Student: The target is tRNA (guanine-N(7)-)-methyltransferase from Erysipelothrix, with this sequence: MRLRKKKWSNDVYEDYQDVIVDEFEHIKGNWKETMRVDRLRLEIGSGKGDYWHHCADVYQPDGIIGMERDFTAGAIALKKLETYGKDRKRFIHNDAKSLIEMFGEGEIDVIHLNFSDPWPKTRHEKRRLTHPSKLELYKTVLSQNGEIWMKTDNVGLFNYSVVTVTQNGFDLIELDVDFRSQEKEDPTSEYERKFMEKGQPIFRAIWRKKDA

The starting design is a 67-residue minibinder: HKKTLDNLTPKEFDALLKAVLQTKASSSDEETKEVIRKILKDDGVDVDVDEMLDLVKVFREKYVVPQ

Predicted complex (target, then binder):
């Protein structure tokens, strides 16, 4: 990484410390109170932040937390706050902590998985965000009627995810095999729009957590 | 013993989903069966073709957003 790019990223993180959450002792179990929201959404893998920002506008008055492991991508997402505003938004740069270290039981109403890495090789299955080990964590932090919302362009990941999530404690509510063939309330990102221009379908699935 | 959406093995459910993803609601029954036969052969899944066709229809009706 070039020194100029690293300094820029550090400066952005410093500038937006009021949106960043990097200590969880006091906020875990108190996210909704802290953010002054009744419903809370978490995007795992926010990337450069287009969905994180637009999700807050579309799904008012819900709070939305963007979470990203890549420091530089997170800096780009945070910088966009100067354009889109901070209202009902928090950001987590997470490289190592599990969800149950950051969130209390039942605190999240919707988990968003947008265009996550497919990890197509069998030996990498555990890295997929829809792997059963991840689903156990999602079940813990999701509220009683909490949902997983997924979009992907990758048919292999989509097929794996629909089978795996549906058979591991979640009820499939909706499956859309060409989500953007009709106008939808759900916002697009720049990545998603570029993919749509290539004429390929976007796959969508929504699940609800089963009662115990 | 009749297959339902609730009693599919993971391998059978994977075949069902591939058939749903590779066909349209507007596909004729014969077009859909042709796709099903190929999937069942390729994946080594032992389910009756007509039974899988019924499962595809039930799955689409229950979960799939109309196109």
């Amino acid at each position: 990484m070039r020194l100029r790019k690293k300094k820029w990223s550090n400066d952005v993180y410093e500038d937006y410390q009021d949106v960043i959450v990097d200590e969880f002792e006091h906020i875990k179990g108190n996210w909704k109170e802290t953010m002054r929201v009744d419903r809370l959404r978490l995007e795992i893998g926010s990337g450069k932040g287009d969905y994180w920002h637009h999700c807050a506008d579309v799904y008012q008055p819900d709070g939305i937390i963007g979470m990203e492991r890549d420091f530089t991508a997170g800096a780009i997402a945070l910088k966009k706050l100067e354009t889109y505003g901070k209202d009902r938004k928090r950001f987590i740069h997470n490289d190592a902590k599990s969800l149950i270290e950051m969130f209390g039981e039942g605190e999240i109403d919707v988990i968003h998985l947008n265009f996550s890495d497919p990890w197509p090789k069998t030996r990498h299955e555990k890295r997929r965000l829809t792997h059963p080990s991840k689903l156990e964590l999602y079940k813990t932090v999701l509220s009683q009627n909490g949902e997983i919302w997924m979009k992907t362009d990758n048919v292999g990941l989509f097929n794996y995810s629909v089978v795996t999530v549906t058979q591991n404690g979640f009820d499939l509510i909706e499956l859309d095999v060409d989500f953007r063939s009709q106008e939808k309330e759900d916002p697009t990102s720049e990545y998603e729009r570029k993919f749509m221009e290539k004429g390929q379908p976007i796959f969508r699935a929504i699940w609800r957590k089963k009662d115990a | 013993h009749k297959k339902t959406l609730d009693n599919l093995t993971p391998k059978e459910f994977d075949a069902l989903l591939k058939a749903v993803l590779q066909t349209k609601a507007s596909s004729s029954d014969e077009e859909t069966k042709e796709v099903i036969r190929k999937i069942l052969k390729d994946d080594g899944v032992d389910v009756d073709v007509d039974e899988m066709l019924d499962l595809v229809k039930v799955f689409r009706e229950k979960y799939v957003v109309p196109q």

How does it sit on the target?

Tutor: The structures and binding effects here are computed, not measured, and may be mistaken. The binder's first helix lies against a target helix. F13 rests on the target's V162, V163, T166 and Q167, D14 hydrogen-bonds to N159, L17 touches N159 and V162, and L21 meets F158, V177 and F203.

In the binder's third helix, F59 contacts the target's L172 and L175, and Y63 contacts L172. The tail, V64 to Q67, follows that target strand into a loop. Y63 and V65 form backbone hydrogen bonds with the target's L175, and P66 and Q67 reach its Q182.

Student: How does D14F+L17P look for binding?

Tutor: Poor; predicted binding deteriorates. The binder can no longer be placed reliably. Phenylalanine cannot make D14's hydrogen bond to the target's N159, and proline probably distorts the helix where L17 met V162. Either mutation could be responsible.

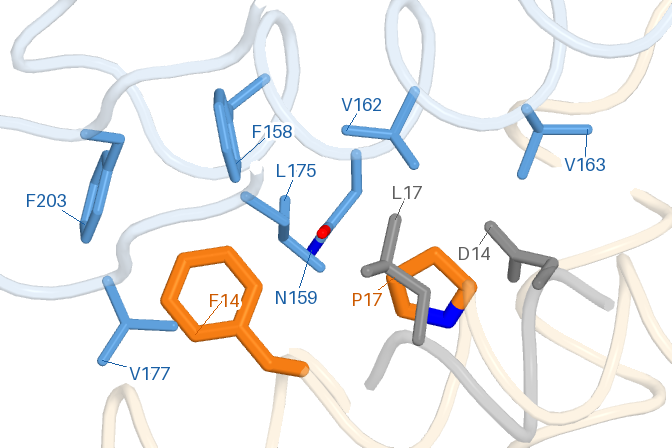
D14F+L17P near the target's N159, V162 and V163, with old side chains gray, new ones orange and target residues blue. The close-ups each come from a single predicted structure, whose polar contacts are dashed; some don't hold up in repeat predictions, and the text doesn't count them.

Student: Does Y63I cost us anything in binding?

Tutor: Yes, a great deal of predicted binding is lost, and no dependable pose emerges. Y63 leaned on the target's L172 and paired with the L175 backbone. Isoleucine, shorter and branched near the backbone, may support that arrangement poorly. The start remains the running best.

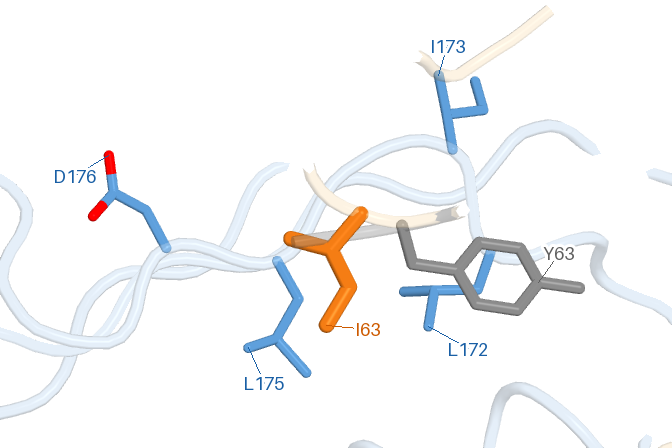
Y63I laid onto the earlier pose, beside the target's L172, I173 and L175.

Student: How does F13Y+Q67H alter the interaction?

Tutor: The modelled interaction is enhanced, and this design becomes the running best. Y13 keeps only the target's T166 from the patch that F13 covered. H67 hydrogen-bonds to the target's D176, S181 and Q182, as glutamine did, and also lies against D178 and Q182. That added packing may help, but the mutations arrive together, so neither can take the credit.

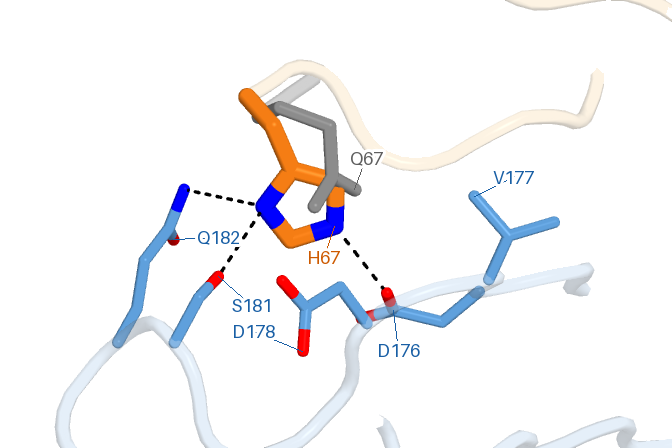
Q67H among the target's D176, D178, S181 and Q182.

Student: What is the net effect of adding V65N to the running best?

Tutor: A net loss in predicted binding. V65 lay against the target's E174 and D176 and bonded to the L175 backbone. N65 holds no lasting contact, and the binder sits differently. Valine favors an extended backbone more than asparagine does, which may matter for pairing with a strand.

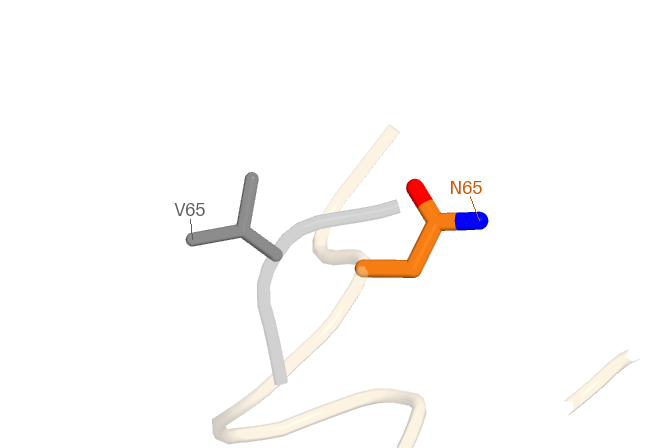
V65N with the old binder laid onto the new pose and no target residue near enough to draw.

Student: Could L21W+H67L weaken the interaction?

Tutor: Yes, it is predicted to weaken it greatly, leaving no trustworthy pose. In the running best, L21 touches the target's F158 and N159, where tryptophan may be too bulky. Leucine at 67 has no side-chain group to hydrogen-bond with the target loop as histidine did. Their shares of the loss cannot be separated.

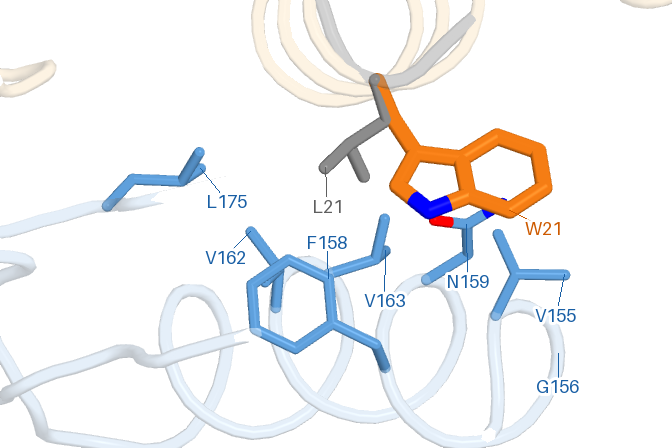
L21W laid onto the earlier pose, near the target's V155, F158 and N159.

Student: With V64L, does the binder become less sticky toward the target?

Tutor: Yes, less sticky in the prediction. V64 rested on the target's L175, whereas L64 meets V163 in a changed pose. Both side chains are hydrophobic, so valine's shape or its preference for an extended backbone may be what counts.

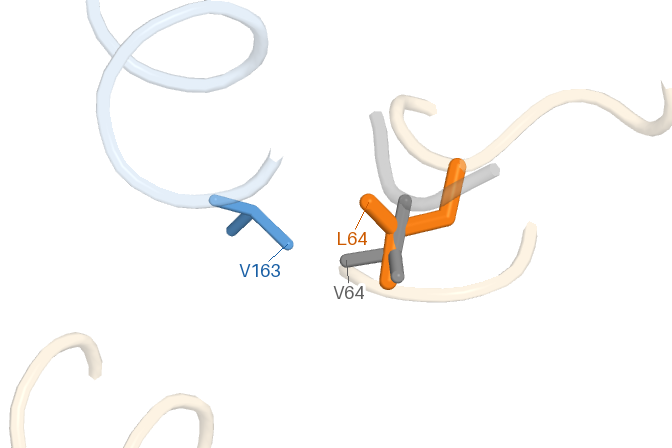
V64L and the target's V163, with the old binder laid onto the new pose.

Student: How does P10I+Y63R look for binding?

Tutor: Very poor; computed binding deteriorates sharply, and the placement becomes uncertain. P10 only grazed the target's Q167, while Y63 covered L172 and I173 and bonded to L175. Charged arginine may suit that nonpolar patch badly, but losing proline at the start of the binder's first helix could also matter.

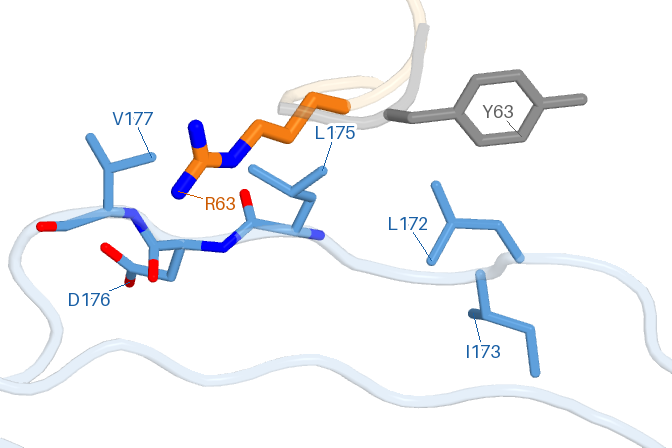
Y63R laid onto the earlier pose, beside the target's L172, I173 and L175.

Student: Does V65Q cost us any binding?

Tutor: Yes, binding is expected to fall. Q65 gives up valine's contacts with the target's E174, L175 and D176 and merely brushes E125. The binder's P66 and H67 also lose their hydrogen bonds to Q182. Taken with V65N, this suggests that valine holds the tail in place better than a polar amide does.

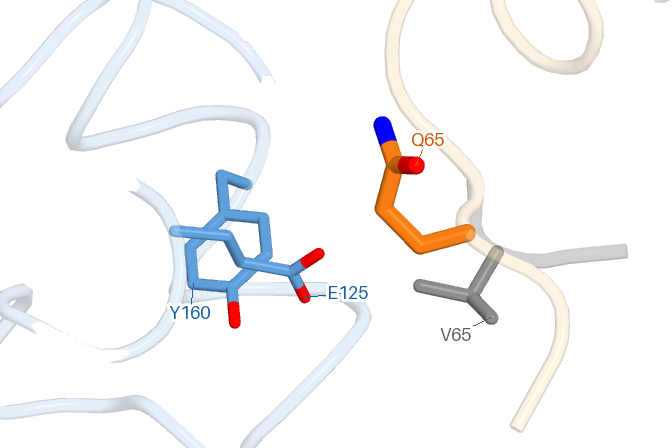
V65Q near the target's E125 and Y160, with the old binder laid onto the new pose.

Student: Tell me how Y63W alters the interaction.

Tutor: The predicted interaction is diminished. Tyrosine sat on the target strand at L172, I173 and L175, but W63 lies against G156 and N159 in another pose. An aromatic ring alone seems insufficient, and the larger one may not fit the original site.

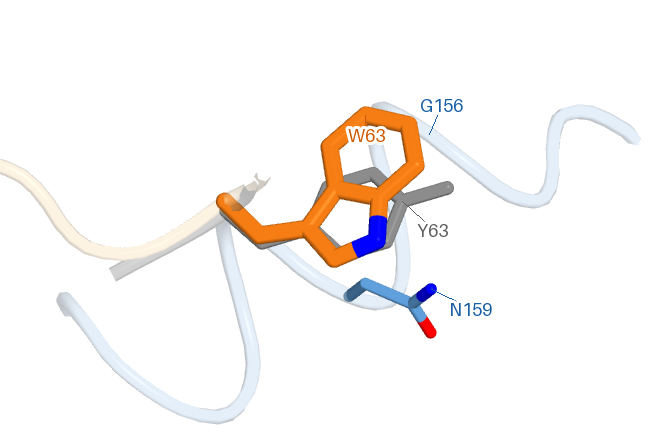
Y63W by the target's G156 and N159, with the old binder laid onto the new pose.

Student: What is the net effect of T4S on binding?

Tutor: Essentially none is predicted. Neither threonine nor serine keeps a contact with the target from this binder loop, which probably explains the indifference. The running best still carries only F13Y+Q67H.

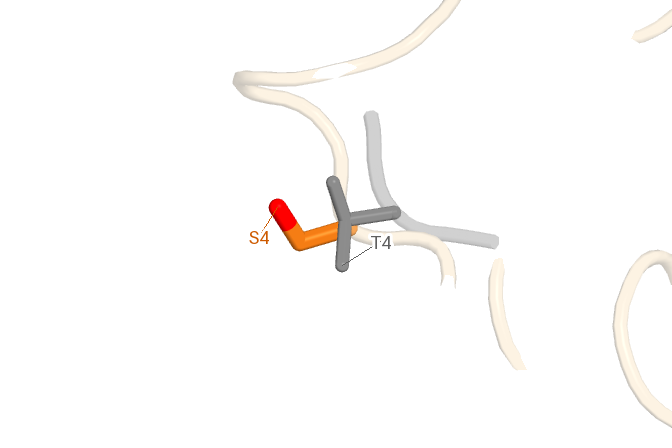
T4S, with no target residue close enough to show.

Student: Could H67R weaken the interaction?

Tutor: Unlikely; it is predicted to strengthen it, and this becomes the running best. Histidine's hydrogen bonds and packing along the target's D176 to Q182 give way to a salt bridge with D178. A long, positively charged side chain plausibly suits this acidic stretch.

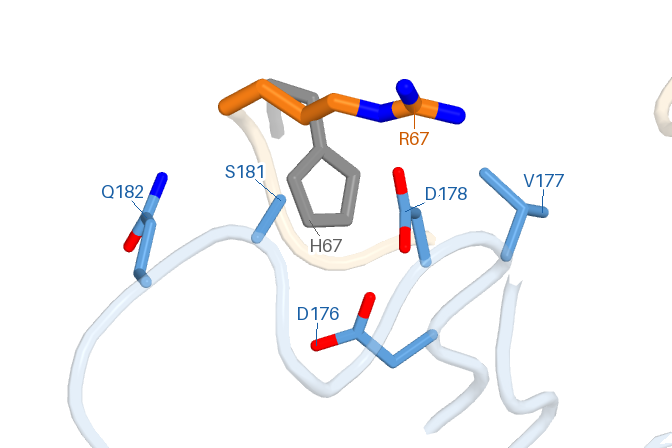
H67R beside the target's D176, D178, S181 and Q182.

Student: With L17I, does the binder become less sticky?

Tutor: No, it is modelled as stickier, and the mutation is carried forward. I17 keeps leucine's contacts with the target's N159 and V162 and adds V163. Nearby, the binder's D14 now touches V163, K18 makes a backbone hydrogen bond to N159, and L21 trades V177 for V155. R67 loses its salt bridge to D178, so a closer fit between the helices seems to outweigh that loss.

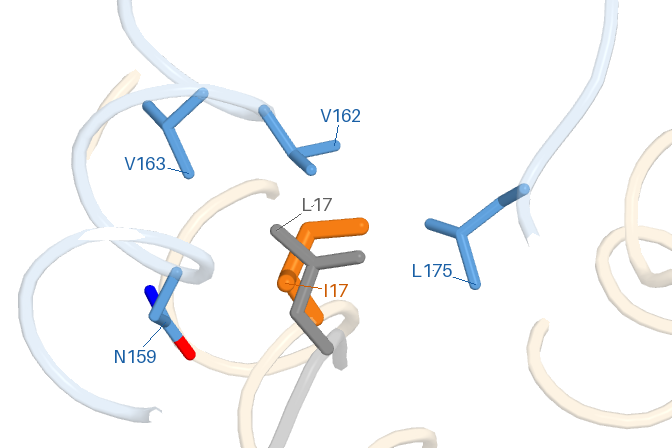
L17I against the target's N159, V162 and V163.

Student: How does P10L look for binding?

Tutor: Very poor; predicted binding drops steeply, with no reliable pose. In the running best, P10 rests against the target's Q167. That contact hardly explains so large an effect. Proline may help start the binder's first helix, which would also fit the result for P10I+Y63R.

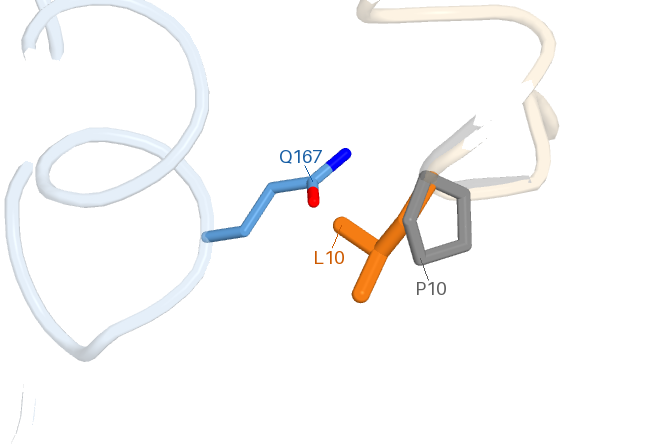
P10L laid onto the earlier pose, next to the target's Q167.

Student: Does I17E cost us anything in binding?

Tutor: Yes, the computed loss is large, and the binder finds no convincing placement. I17 nestled against the target's N159, V162 and V163. Glutamate would put a charge against those valines, where shedding its water is probably costly.

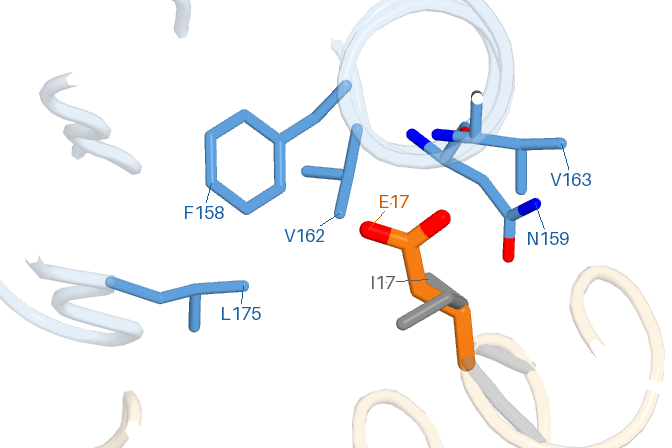
I17E laid onto the earlier pose, facing the target's N159, V162 and V163.

Student: How does Y13H alter the interaction?

Tutor: It is greatly diminished in the prediction. Y13 lay on the target's V163 and T166. The pose changes, and H13 instead meets F158, V177 and F203 and hydrogen-bonds to N159. The smaller, more polar ring may hold the original patch poorly, and new contacts elsewhere need not mean a better design.

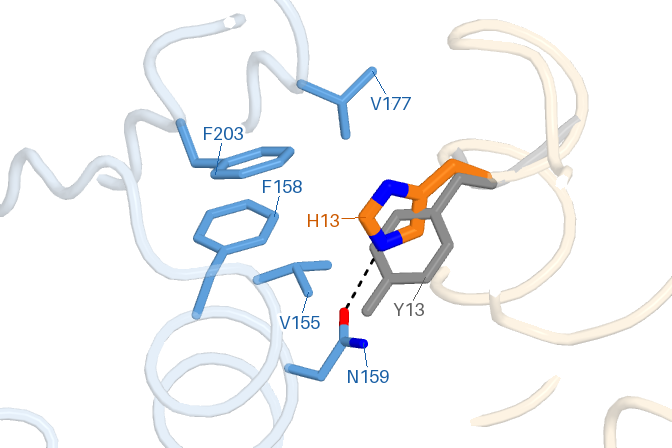
Y13H near the target's F158, N159, V177 and F203, with the old binder laid onto the new pose.

Student: Which design comes out best overall?

Tutor: The one carrying F13Y+L17I+Q67R relative to the start. Its predicted binding is far better, and its interface is modelled with confidence. Its sequence is: HKKTLDNLTPKEYDALIKAVLQTKASSSDEETKEVIRKILKDDGVDVDVDEMLDLVKVFREKYVVPR

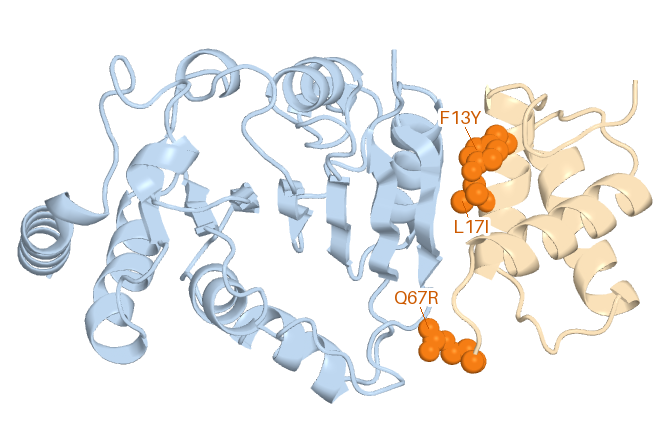
The whole final complex, with the target pale blue, the binder pale orange and the side chains of F13Y+L17I+Q67R as orange spheres.

Student: So what does this target want from a binder?

Tutor: Against the target helix from V155 to Q167, the predictions favor a largely nonpolar binder face: proline at 10, tyrosine or perhaps phenylalanine at 13, and isoleucine at 17. The best design also keeps D14 bonded to the target's N159 and L21 against F158 and F203, though neither is varied alone.

Along the target strand around L175, they favor tyrosine at 63 and valines at 64 and 65, with the backbone pairing intact. The binder's F59 lies there too, but is never varied. At 67 they favor arginine, which in the best design forms a salt bridge with the target's D176 and hydrogen-bonds to S181 and the D178 backbone, despite the like charge of K184 nearby.

They disfavor leucine at 10 or 64, histidine at 13, glutamate at 17, isoleucine or tryptophan at 63, and polar amides at 65. Shape appears to matter alongside hydrophobicity, since even swaps between similar nonpolar side chains move predicted binding in either direction.